# Nanobody variants against Isthmin-1

The target is the AMOP domain of human Isthmin-1: LFEVDTDSCERWMSCKSEFLKKYMHKVMNDLPSCPCSYPTEVAYSTADIFDRIKRKDFRWKDASGPKEKLEIYKPTARYCIRSMLSLESTTLAAQHCCYGDNMQLITRGKGAGTPNLISTEFSAELHYKVDVLPWIICKGDWSRYNEARPPNNGQKCTESPSDE

The starting nanobody, numbered sequentially, is: EVQLVESGGGLVQPGGSLRLSCAASGFTVSKAIMSWVRQAPGKGLEWIGTIFDDGDIIYNPSLKSLVTISRDNSKNTLYLQMNSLRAEDTATYYCAALYLNSDDPSDRTSQYWGQGTTVTVSS

The two are predicted to dock like this:
């Protein structure tokens, strides 16, 4: 039988290191903004896309394949992309952008992208410990997750309709 | 200024052992999350393991039996011990630090990389 001490989510949130809080702030400032339209070249290779706000290029790869299970995890998304790490990256984070059938960015709701504070390209295990485990402990408290996730509509794309 | 300098690479025979060092300056290693990563020629990055500021260590499961990460806070140095080396372990090995410098509020950089040290495993 699973032994559950006091509310693990509350305990994790109250004991979260100052390091992770500060790191999240830097990530929010440094991630590339999502393109407003799905860049079709990623369908057959990676794409370098200039970010006018950050004033540098970011490389993107498609994240729409069957292993992404968009039907389950991003139910209103048809296409997604993920920013790639390089040795020149200033954080370990990865931007995640998702798009509907019209190839326009989904800016909110369950189909919107979920950026990682630690890219799985760096370490799936570290990503799990930092990005995933807290929300599992919170028993799926997605409001806290959605409030804390790094923003991805820095280009001020047309807002998606609310899920409700 | 934050700097990471790897050393200890070189040519080693199959079955051999090697210890890599990463000397850190500009910050204290115990205040950062430190990682070892490698890149074989023509391949992508492969994460080896991470030591957290509190000393907890996690490893890439496929390498766990072959490597040991440690640090020496008095020398401000991170170590990677590698055993039973094989040709497939030939790579450039990088030290990486996730460190948050609060002395300069305009500094957006939190991830730092060394230049790498090359390990070649060849008979």
């Amino acid at each position: 039988l699973f032994e559950v001490d006091t509310d693990s989510c509350e305990r994790w949130m109250s004991c979260k290191s100052e390091f992770l809080k500060k790191y999240m702030h830097k990530v929010m400032n440094d991630l590339p903004s999502c393109p407003c339209s799905y860049p079709t070249e990623v369908a057959y290779s990676t794409a370098d896309i200039f970010d006018r706000i950050k004033r540098k290029d970011f490389r993107w790869k498609d994240a729409s394949g069957p292993k992404e299970k968009l039907e389950i995890y991003k139910p209103t998304a048809r296409y997604c992309i993920r920013s790639m790490l390089s040795l020149e990256s200033t954080t370990l984070a990865a931007q995640h952008c998702c798009y509907g059938d019209n190839m326009q960015l989904i800016t909110r709701g369950k189909g919107a992208g979920t950026p990682n504070l630690i890219s799985t390209e760096f370490s799936a295990e570290l990503h799990y410990k930092v990005d995933v485990l807290p929300w599992i402990i919170c028993k799926g408290d997605w409001s806290r997750y959605n409030e804390a996730r790094p923003p991805n509509n820095g280009q001020k794309c047309t807002e998606s309709p609310s899920d409700e | 200024e934050v700097q990471l300098v790897e050393s200890g690479g070189g040519l080693v025979q199959p079955g051999g052992s090697l210890r890599l060092s990463c000397a850190a300056s500009g910050f204290t290693v115990s205040k950062a999350i430190m990682s070892w990563v490698r890149q074989a020629p023509g391949k992508g990055l492969e994460w080896i393991g991470t030591i957290f500021d509190d000393g907890d260590i996690i490893y890439n499961p496929s390498l766990k039996s072959l490597v040991t990460i440690s640090r020496d806070n008095s020398k401000n140095t991170l170590y990677l011990q590698m055993n039973s080396l094989r040709a497939e372990d030939t790579a450039t090995y990088y030290c990486a630090a996730l460190y948050l410098n609060s002395d300069d509020p305009s500094d957006r950089t939190s991830q730092y990389w060394g230049q790498g040290t090359t390990v070649t495993v060849s008979s």

Every structure here, and every gain, loss or tie, is computed rather than measured.

## Round 1

Problem: Binder Ile58 in CDR2 touches target Leu126. In CDR3, Leu100 meets target Phe19, Lys22, Tyr23 and Lys26, while Gln111 lines the target's Thr90–Leu92 loop. What do Ile58Glu, Leu100Tyr and Gln111Ile do?

Solution: Predicted affinity falls, so the parent sequence stays. The pose shifts: Tyr100 keeps only target Lys22, and Ile111 reaches target Phe122 but loses a backbone hydrogen bond to Thr90. Glu58 lands beside target Glu125, where repulsion may contribute.

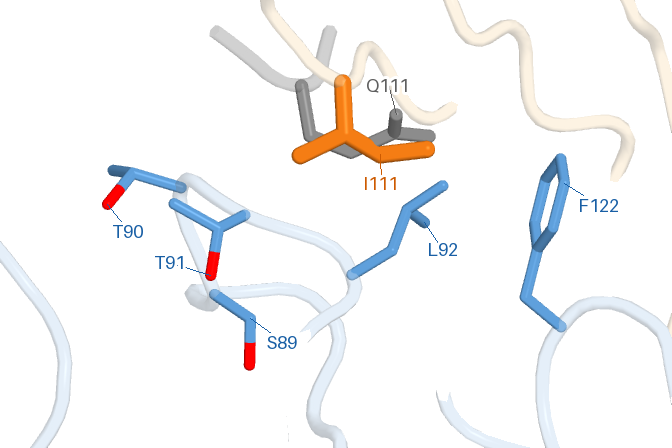
Gln111Ile near target Thr90, Leu92 and Phe122, with the old side chain gray, the new one orange and target residues blue. The close-ups each come from a single predicted structure, whose polar contacts are dashed; some don't hold up in repeat predictions, and the text doesn't count them.

## Round 2

Problem: Leu100 rests against the target helix bearing Phe19, Lys22, Tyr23 and Lys26. How does Leu100Ile fare alone?

Solution: Predicted affinity is about the same, and the change is not kept. Ile100 retains all these partners except Lys26, and binder Ser102 gains a hydrogen bond to target Lys22. Either isomer seems to cover this patch adequately.

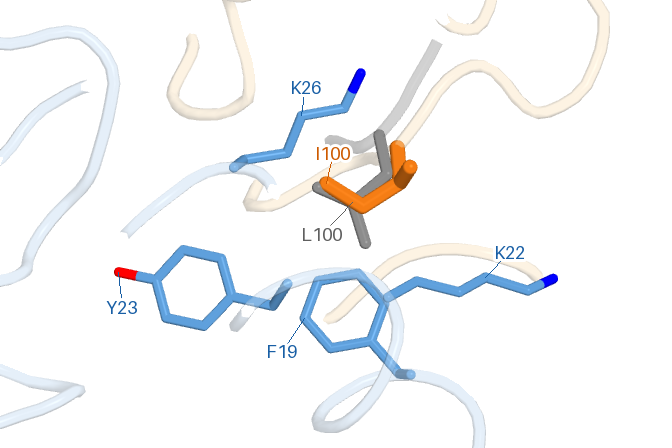
Leu100Ile beside target Phe19, Lys22, Tyr23 and Lys26.

## Round 3

Problem: Thr50 and Ile58 in CDR2 both touch target Leu126, and binder Gln111 bonds to the backbone of target Thr90. What follows from Thr50Ala, Ile58Met and Gln111Met?

Solution: The calculation disfavors the set. Ala50 has no lasting contact, and Met58 moves to target Glu125 and Lys129. Met111 meets target Leu92 and Phe122 without the backbone bond. That loss, or thinner packing at position 50, could be responsible.

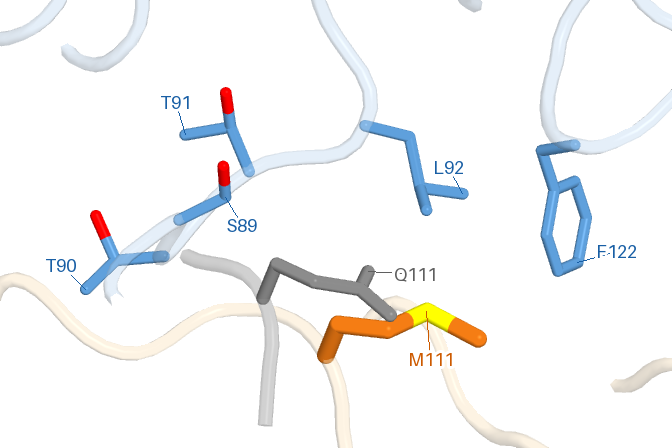
Gln111Met beside target Thr90, Leu92 and Phe122.

## Round 4

Problem: Ile58 touches target Leu126, Ser110 in CDR3 meets target Tyr23 and Thr90, and binder Gln111 follows the Thr90 loop. What about Ile58Val, Ser110Leu and Gln111Leu?

Solution: The calculation finds little difference, and the parent sequence stands. Both leucines keep backbone bonds to target Thr90, Leu110 adds target Lys26, and Val58 moves to target Lys129. Binder Asp56 loses its salt bridge to that lysine, so gains and losses may cancel.

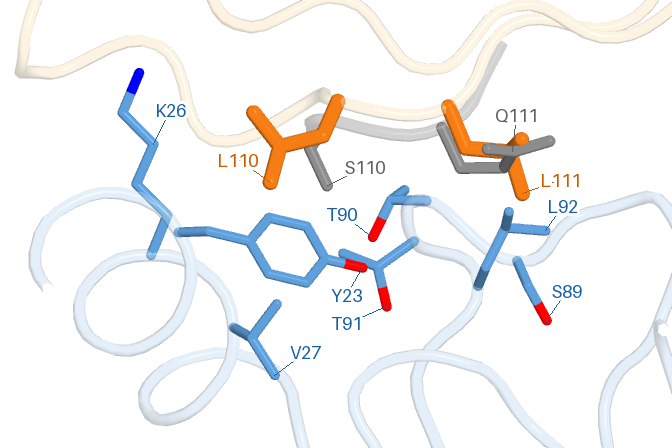
Ser110Leu and Gln111Leu with target Tyr23, Lys26, Thr90 and Leu92.

## Round 5

Problem: Leu100 covers the target's Phe19 helix, binder Asp107 makes a backbone hydrogen bond to target Lys26, and binder Ser110 bonds to target Thr90. How do Leu100Ile, Asp107Ser and Ser110Leu fare?

Solution: Predicted affinity falls sharply, and the set is dropped. No reliable pose emerges, so contacts cannot explain why. Asp107Ser is a suspect, since the other changes appeared in neutral variants, but it is not isolated.

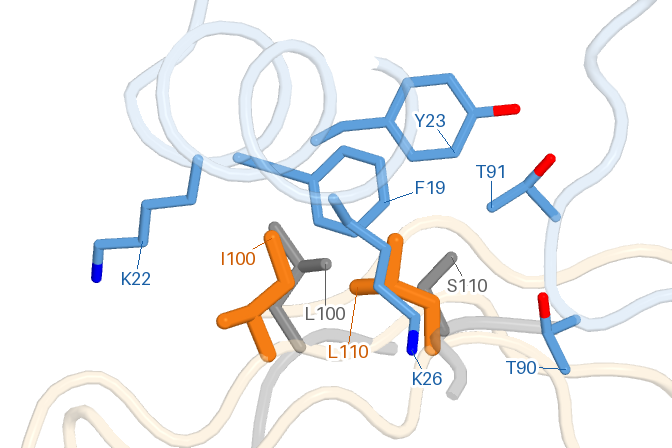
Leu100Ile and Ser110Leu with target Phe19, Tyr23, Lys26 and Thr90.

## Round 6

Problem: Ile33 in CDR1 touches target Phe19, Ile58 meets target Leu126, and Ser110 meets target Tyr23 and Thr90. Binder Ser102 has no regular partner. What do Ile33Trp, Ile58Phe, Ser102Asp and Ser110Leu do?

Solution: Predicted affinity rises, and this becomes the parent sequence. Trp33 spans target Phe19 and Val130, Phe58 lies against target Lys129, and Asp102 forms a salt bridge with target Lys22. Leu110 covers target Tyr23, Lys26 and Thr91 while keeping its backbone bond. Added nonpolar burial and charge pairing plausibly help, though no change can be credited alone.

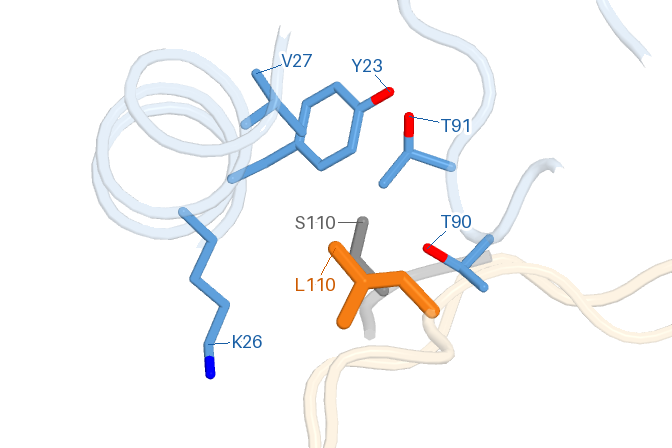
Ser110Leu among target Tyr23, Lys26, Thr90 and Thr91.

## Round 7

Problem: Asp53 in CDR2 grazes target Phe19, binder Leu100 covers the same helix, and Arg108 in CDR3 pairs with target Asp30. What comes of Asp53Met, Leu100Trp and Arg108Leu?

Solution: The variant is a far poorer predicted binder and is set aside. Its placement is too uncertain to read contacts. Leucine cannot keep the salt bridge, and tryptophan may crowd the helix, but the cause remains open.

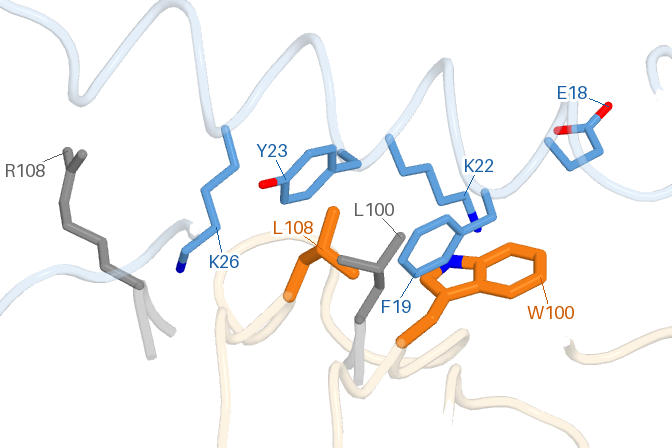
Arg108Leu and Leu100Trp near target Phe19, Lys22 and Lys26, with the old binder laid onto the new pose.

## Round 8

Problem: In CDR3, Asn101 and Asp107 brush target Lys26, and Thr109 rests on target Thr90. How do Asn101Asp, Asp107Ser and Thr109Val affect the complex?

Solution: They are predicted to destabilize it greatly and are discarded. Asp101 has no stable partner, Ser107 meets target Lys22, and Val109 moves onto target Phe19, Lys22 and Tyr23. Binder Leu100 loses most of its helix contacts, suggesting a costly rearrangement of CDR3.

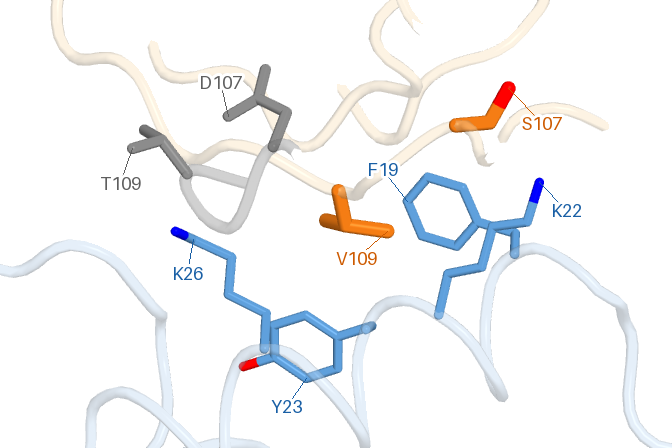
Thr109Val and Asp107Ser near target Phe19, Lys22 and Tyr23, with the old binder overlaid on the new pose.

## Round 9

Problem: Trp33 spans target Phe19 and Val130, and binder Phe58 meets target Lys129. Binder Asp56 and Ser106 lack steady partners. What happens with Trp33Leu, Asp56Ser, Phe58Val and Ser106Asp?

Solution: A much weaker binder is expected, so the parent sequence stays. Leu33 keeps only target Phe19, Val58 touches target Leu126 and Lys129, and positions 56 and 106 remain free. Shorter reach at 33 may matter, but the contacts do not clearly explain so large a drop.

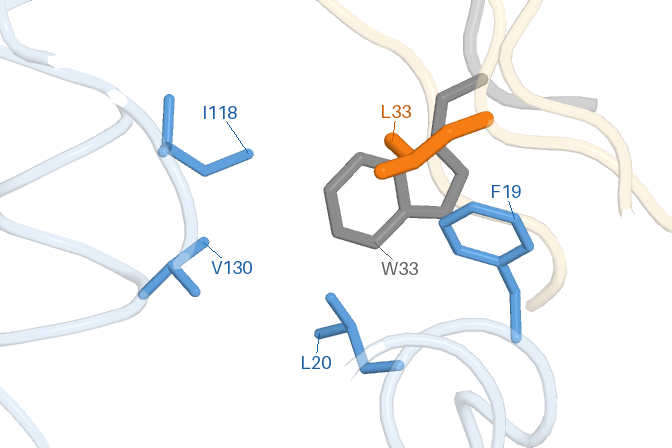
Trp33Leu among target Phe19, Leu20, Ile118 and Val130.

## Round 10

Problem: Leu100 still touches target Phe19, Lys22, Tyr23 and Lys26. What does Leu100Ile do in the current parent sequence?

Solution: Predicted affinity hardly moves, and leucine stays. Isoleucine again gives up only target Lys26, which suggests that this particular contact is dispensable.

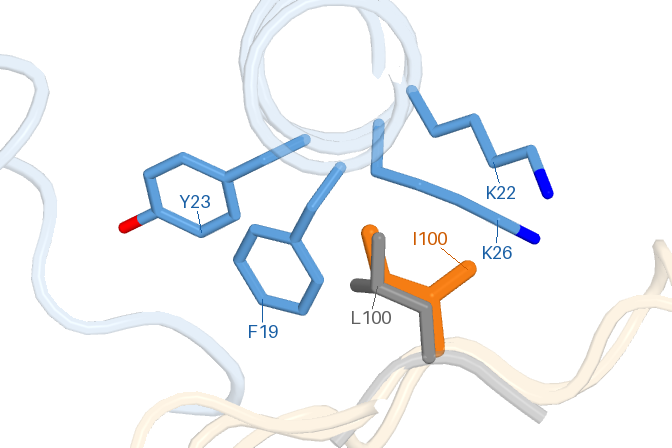
Leu100Ile against target Phe19, Lys22, Tyr23 and Lys26.

## Round 11

Problem: Thr109 leans on target Thr90. What is the effect of Thr109Ser, which removes a methyl group?

Solution: The change is roughly neutral in the calculation and is not adopted. Ser109 only skims target Ser89 and Thr90. The methyl may contribute little, or a new hydrogen bond from binder Asp53 to target Ser17 may compensate.

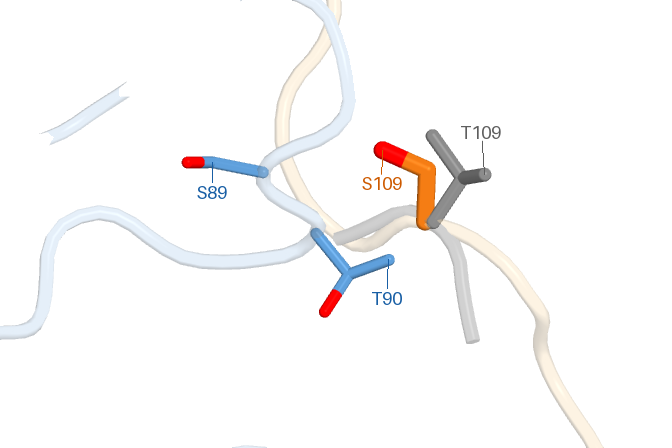
Thr109Ser beside target Ser89 and Thr90.

## Round 12

Problem: In CDR1, Lys31 grazes target Phe19 and Trp33 spans target Phe19 and Val130. Binder Asp102 pairs with target Lys22, and Leu110 covers target Tyr23, Lys26 and Thr91. What about Lys31Arg, Trp33Ile, Asp102Glu and Leu110Ser?

Solution: The calculation strongly disfavors them, and none is kept. Arg31 has no lasting contact, while Glu102 preserves the salt bridge. Ile33 loses target Val130, and Ser110 loses target Tyr23 and Thr91, so reduced nonpolar packing is a likely cause.

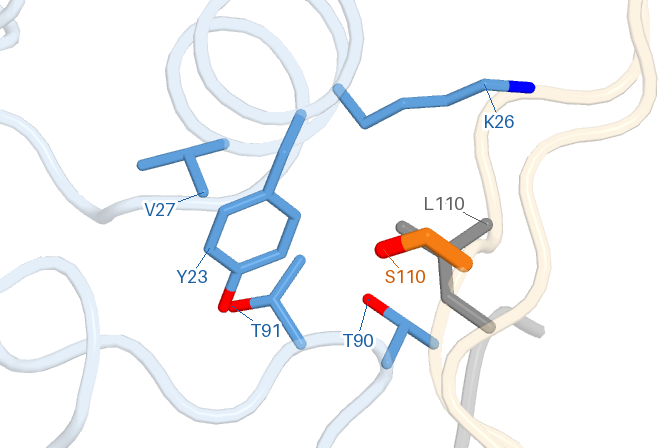
Leu110Ser among target Tyr23, Lys26, Thr90 and Thr91.

## Round 13

Problem: Leu110 sits between target Tyr23, Lys26 and Thr91, with its backbone bonded to target Thr90. How does Leu110Tyr fare?

Solution: Predicted affinity falls, so leucine remains. Tyr110 makes only glancing contact with target Thr90, and binder Gln111 also loses its backbone bond there. The rigid ring probably fits poorly between helix and loop, pulling the neighboring backbone away.

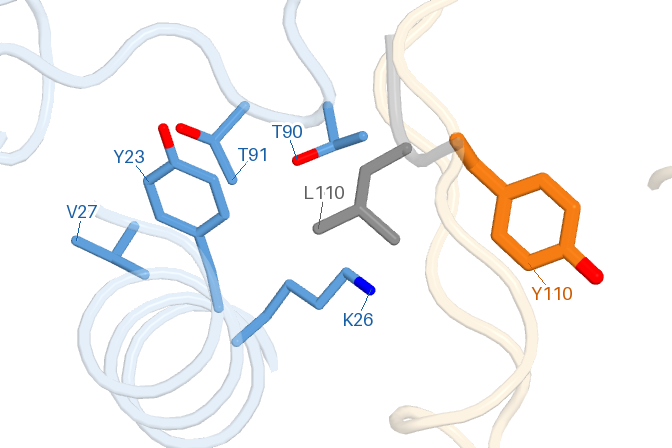
Leu110Tyr near target Tyr23, Lys26, Thr90 and Thr91.

## Round 14

Problem: Leu100 covers the target's Phe19 helix, while binder Thr109 and Gln111 line its Thr90 loop. What do Leu100Ile, Thr109Val and Gln111Leu do together?

Solution: They are slightly favored by the calculation and enter the parent sequence. Ile100 keeps only target Phe19, Val109 takes up target Phe19, Lys22 and Tyr23, and Leu111 lies along the loop without the backbone bond. Target Lys22 swaps binder Asp102 for Asp107 as its salt-bridge partner. Extra nonpolar packing may narrowly outweigh the losses.

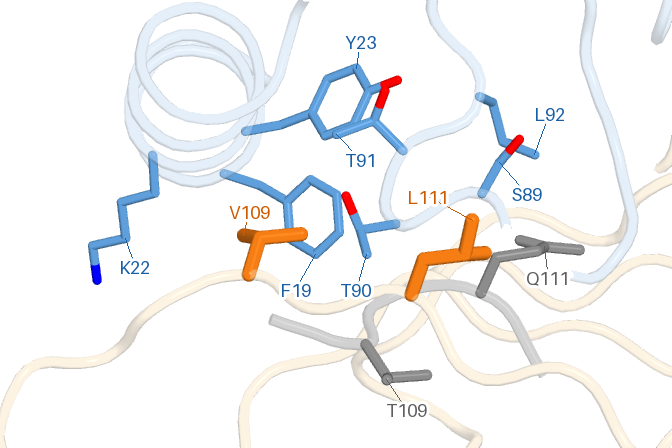
Gln111Leu and Thr109Val with target Phe19, Tyr23, Thr90 and Leu92.

## Round 15

Problem: Lys31 brushes target Phe19, Leu110 now only skims target Lys26, and binder Asn101 and Ser106 have no regular partners. What follows from Lys31Asn, Asn101Asp, Ser106Asp and Leu110Ile?

Solution: The result is a poorer predicted binder and is dropped. The new residues make little or no contact, but binder Leu98 loses target Leu92 and framework Trp113 loses target Phe122. The cost may be indirect, perhaps from adding negative charge to an already acidic CDR3.

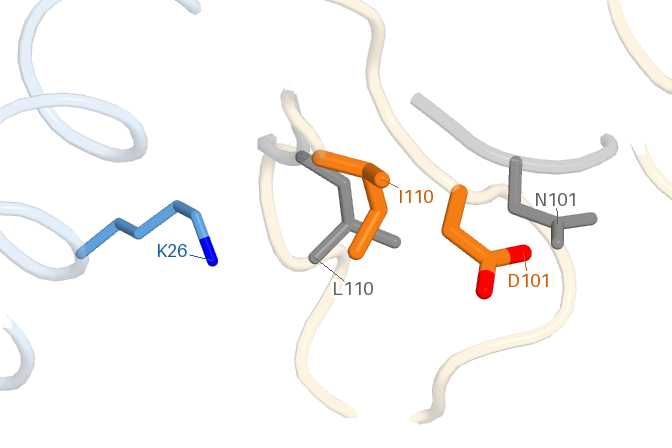
Leu110Ile and Asn101Asp with target Lys26.

## Round 16

Problem: Trp33 touches target Phe19 and Val130. What does Trp33Met do alone?

Solution: It is predicted to stabilize the complex and is carried forward. The pose shifts, and Met33 meets target Phe19 and Ile118. Binder Ser35 gains target Phe122, Phe52 gains target Leu20, and Asp53 hydrogen-bonds to target Ser17. Long, flexible methionine may reach farther than leucine or isoleucine while letting its neighbors settle closer than tryptophan does.

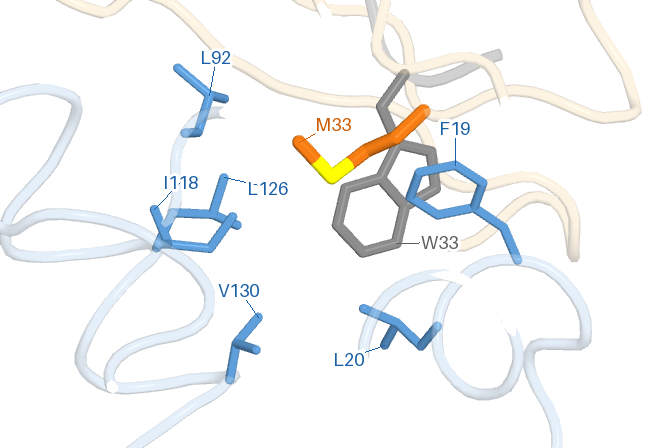
Trp33Met among target Phe19, Leu20, Ile118 and Val130.

## Round 17

Problem: Asp53 hydrogen-bonds to target Ser17 and the backbone of target Glu18 and Phe19. Binder Ile100 covers target Phe19, Lys22 and Tyr23, and binder Asp102 again pairs with Lys22. What comes of Asp53Gln, Ile100Trp and Asp102Val?

Solution: Predicted affinity falls steeply, leaving the parent sequence in place. In a shifted pose, Gln53 touches only target Cys15, Trp100 moves to target Glu18 and Phe19, and Val102 has no steady partner. Lost polar anchors and added bulk could both contribute.

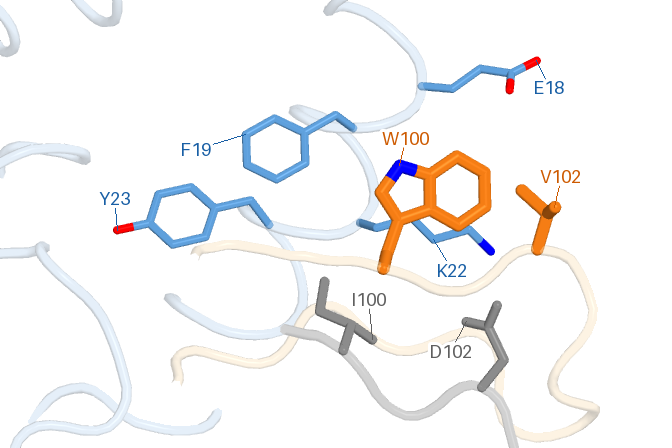
Ile100Trp and Asp102Val near target Glu18, Phe19, Lys22 and Tyr23.

## What the predictions favor

The best design, from round 16, is expected to be a far stronger binder than the start. It carries Ile33Met, Ile58Phe, Leu100Ile, Ser102Asp, Thr109Val, Ser110Leu and Gln111Leu: EVQLVESGGGLVQPGGSLRLSCAASGFTVSKAMMSWVRQAPGKGLEWIGTIFDDGDIFYNPSLKSLVTISRDNSKNTLYLQMNSLRAEDTATYYCAALYINDDDPSDRVLLYWGQGTTVTVSS

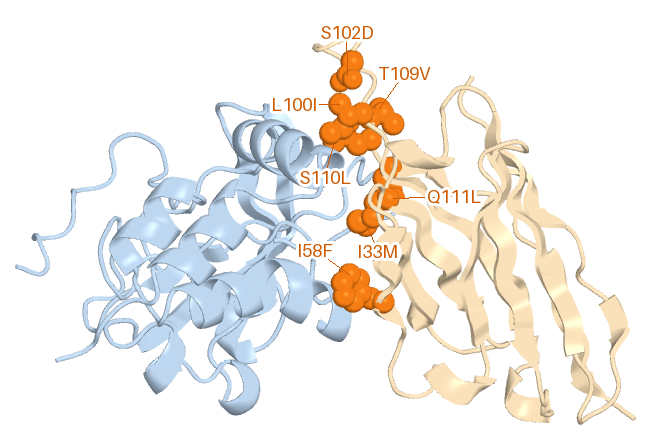
The final complex, with the target pale blue, the binder pale orange and side chains that differ from the start as orange spheres.

The predictions favor medium-sized nonpolar side chains around target Phe19, Tyr23 and Leu92: methionine at binder position 33, leucine or isoleucine at 100, and leucine at 110 and perhaps 111, whose backbones bond to target Thr90. Binder Leu98, never varied, shares this patch. Binder Trp47, Thr50, Phe52 and Phe58 cover a second surface, from target Phe122 to Val130.

At the edges, the favored design has aspartate at 53 for hydrogen bonds near target Ser17, aspartate at 102 facing target Lys22, and its original Asp107.

The calculation disfavors tyrosine at 110. It also disfavors variants with large aromatics at 100, glutamate at 58, serine at 107, or aspartate at 101 or 106, although these appear only alongside other changes.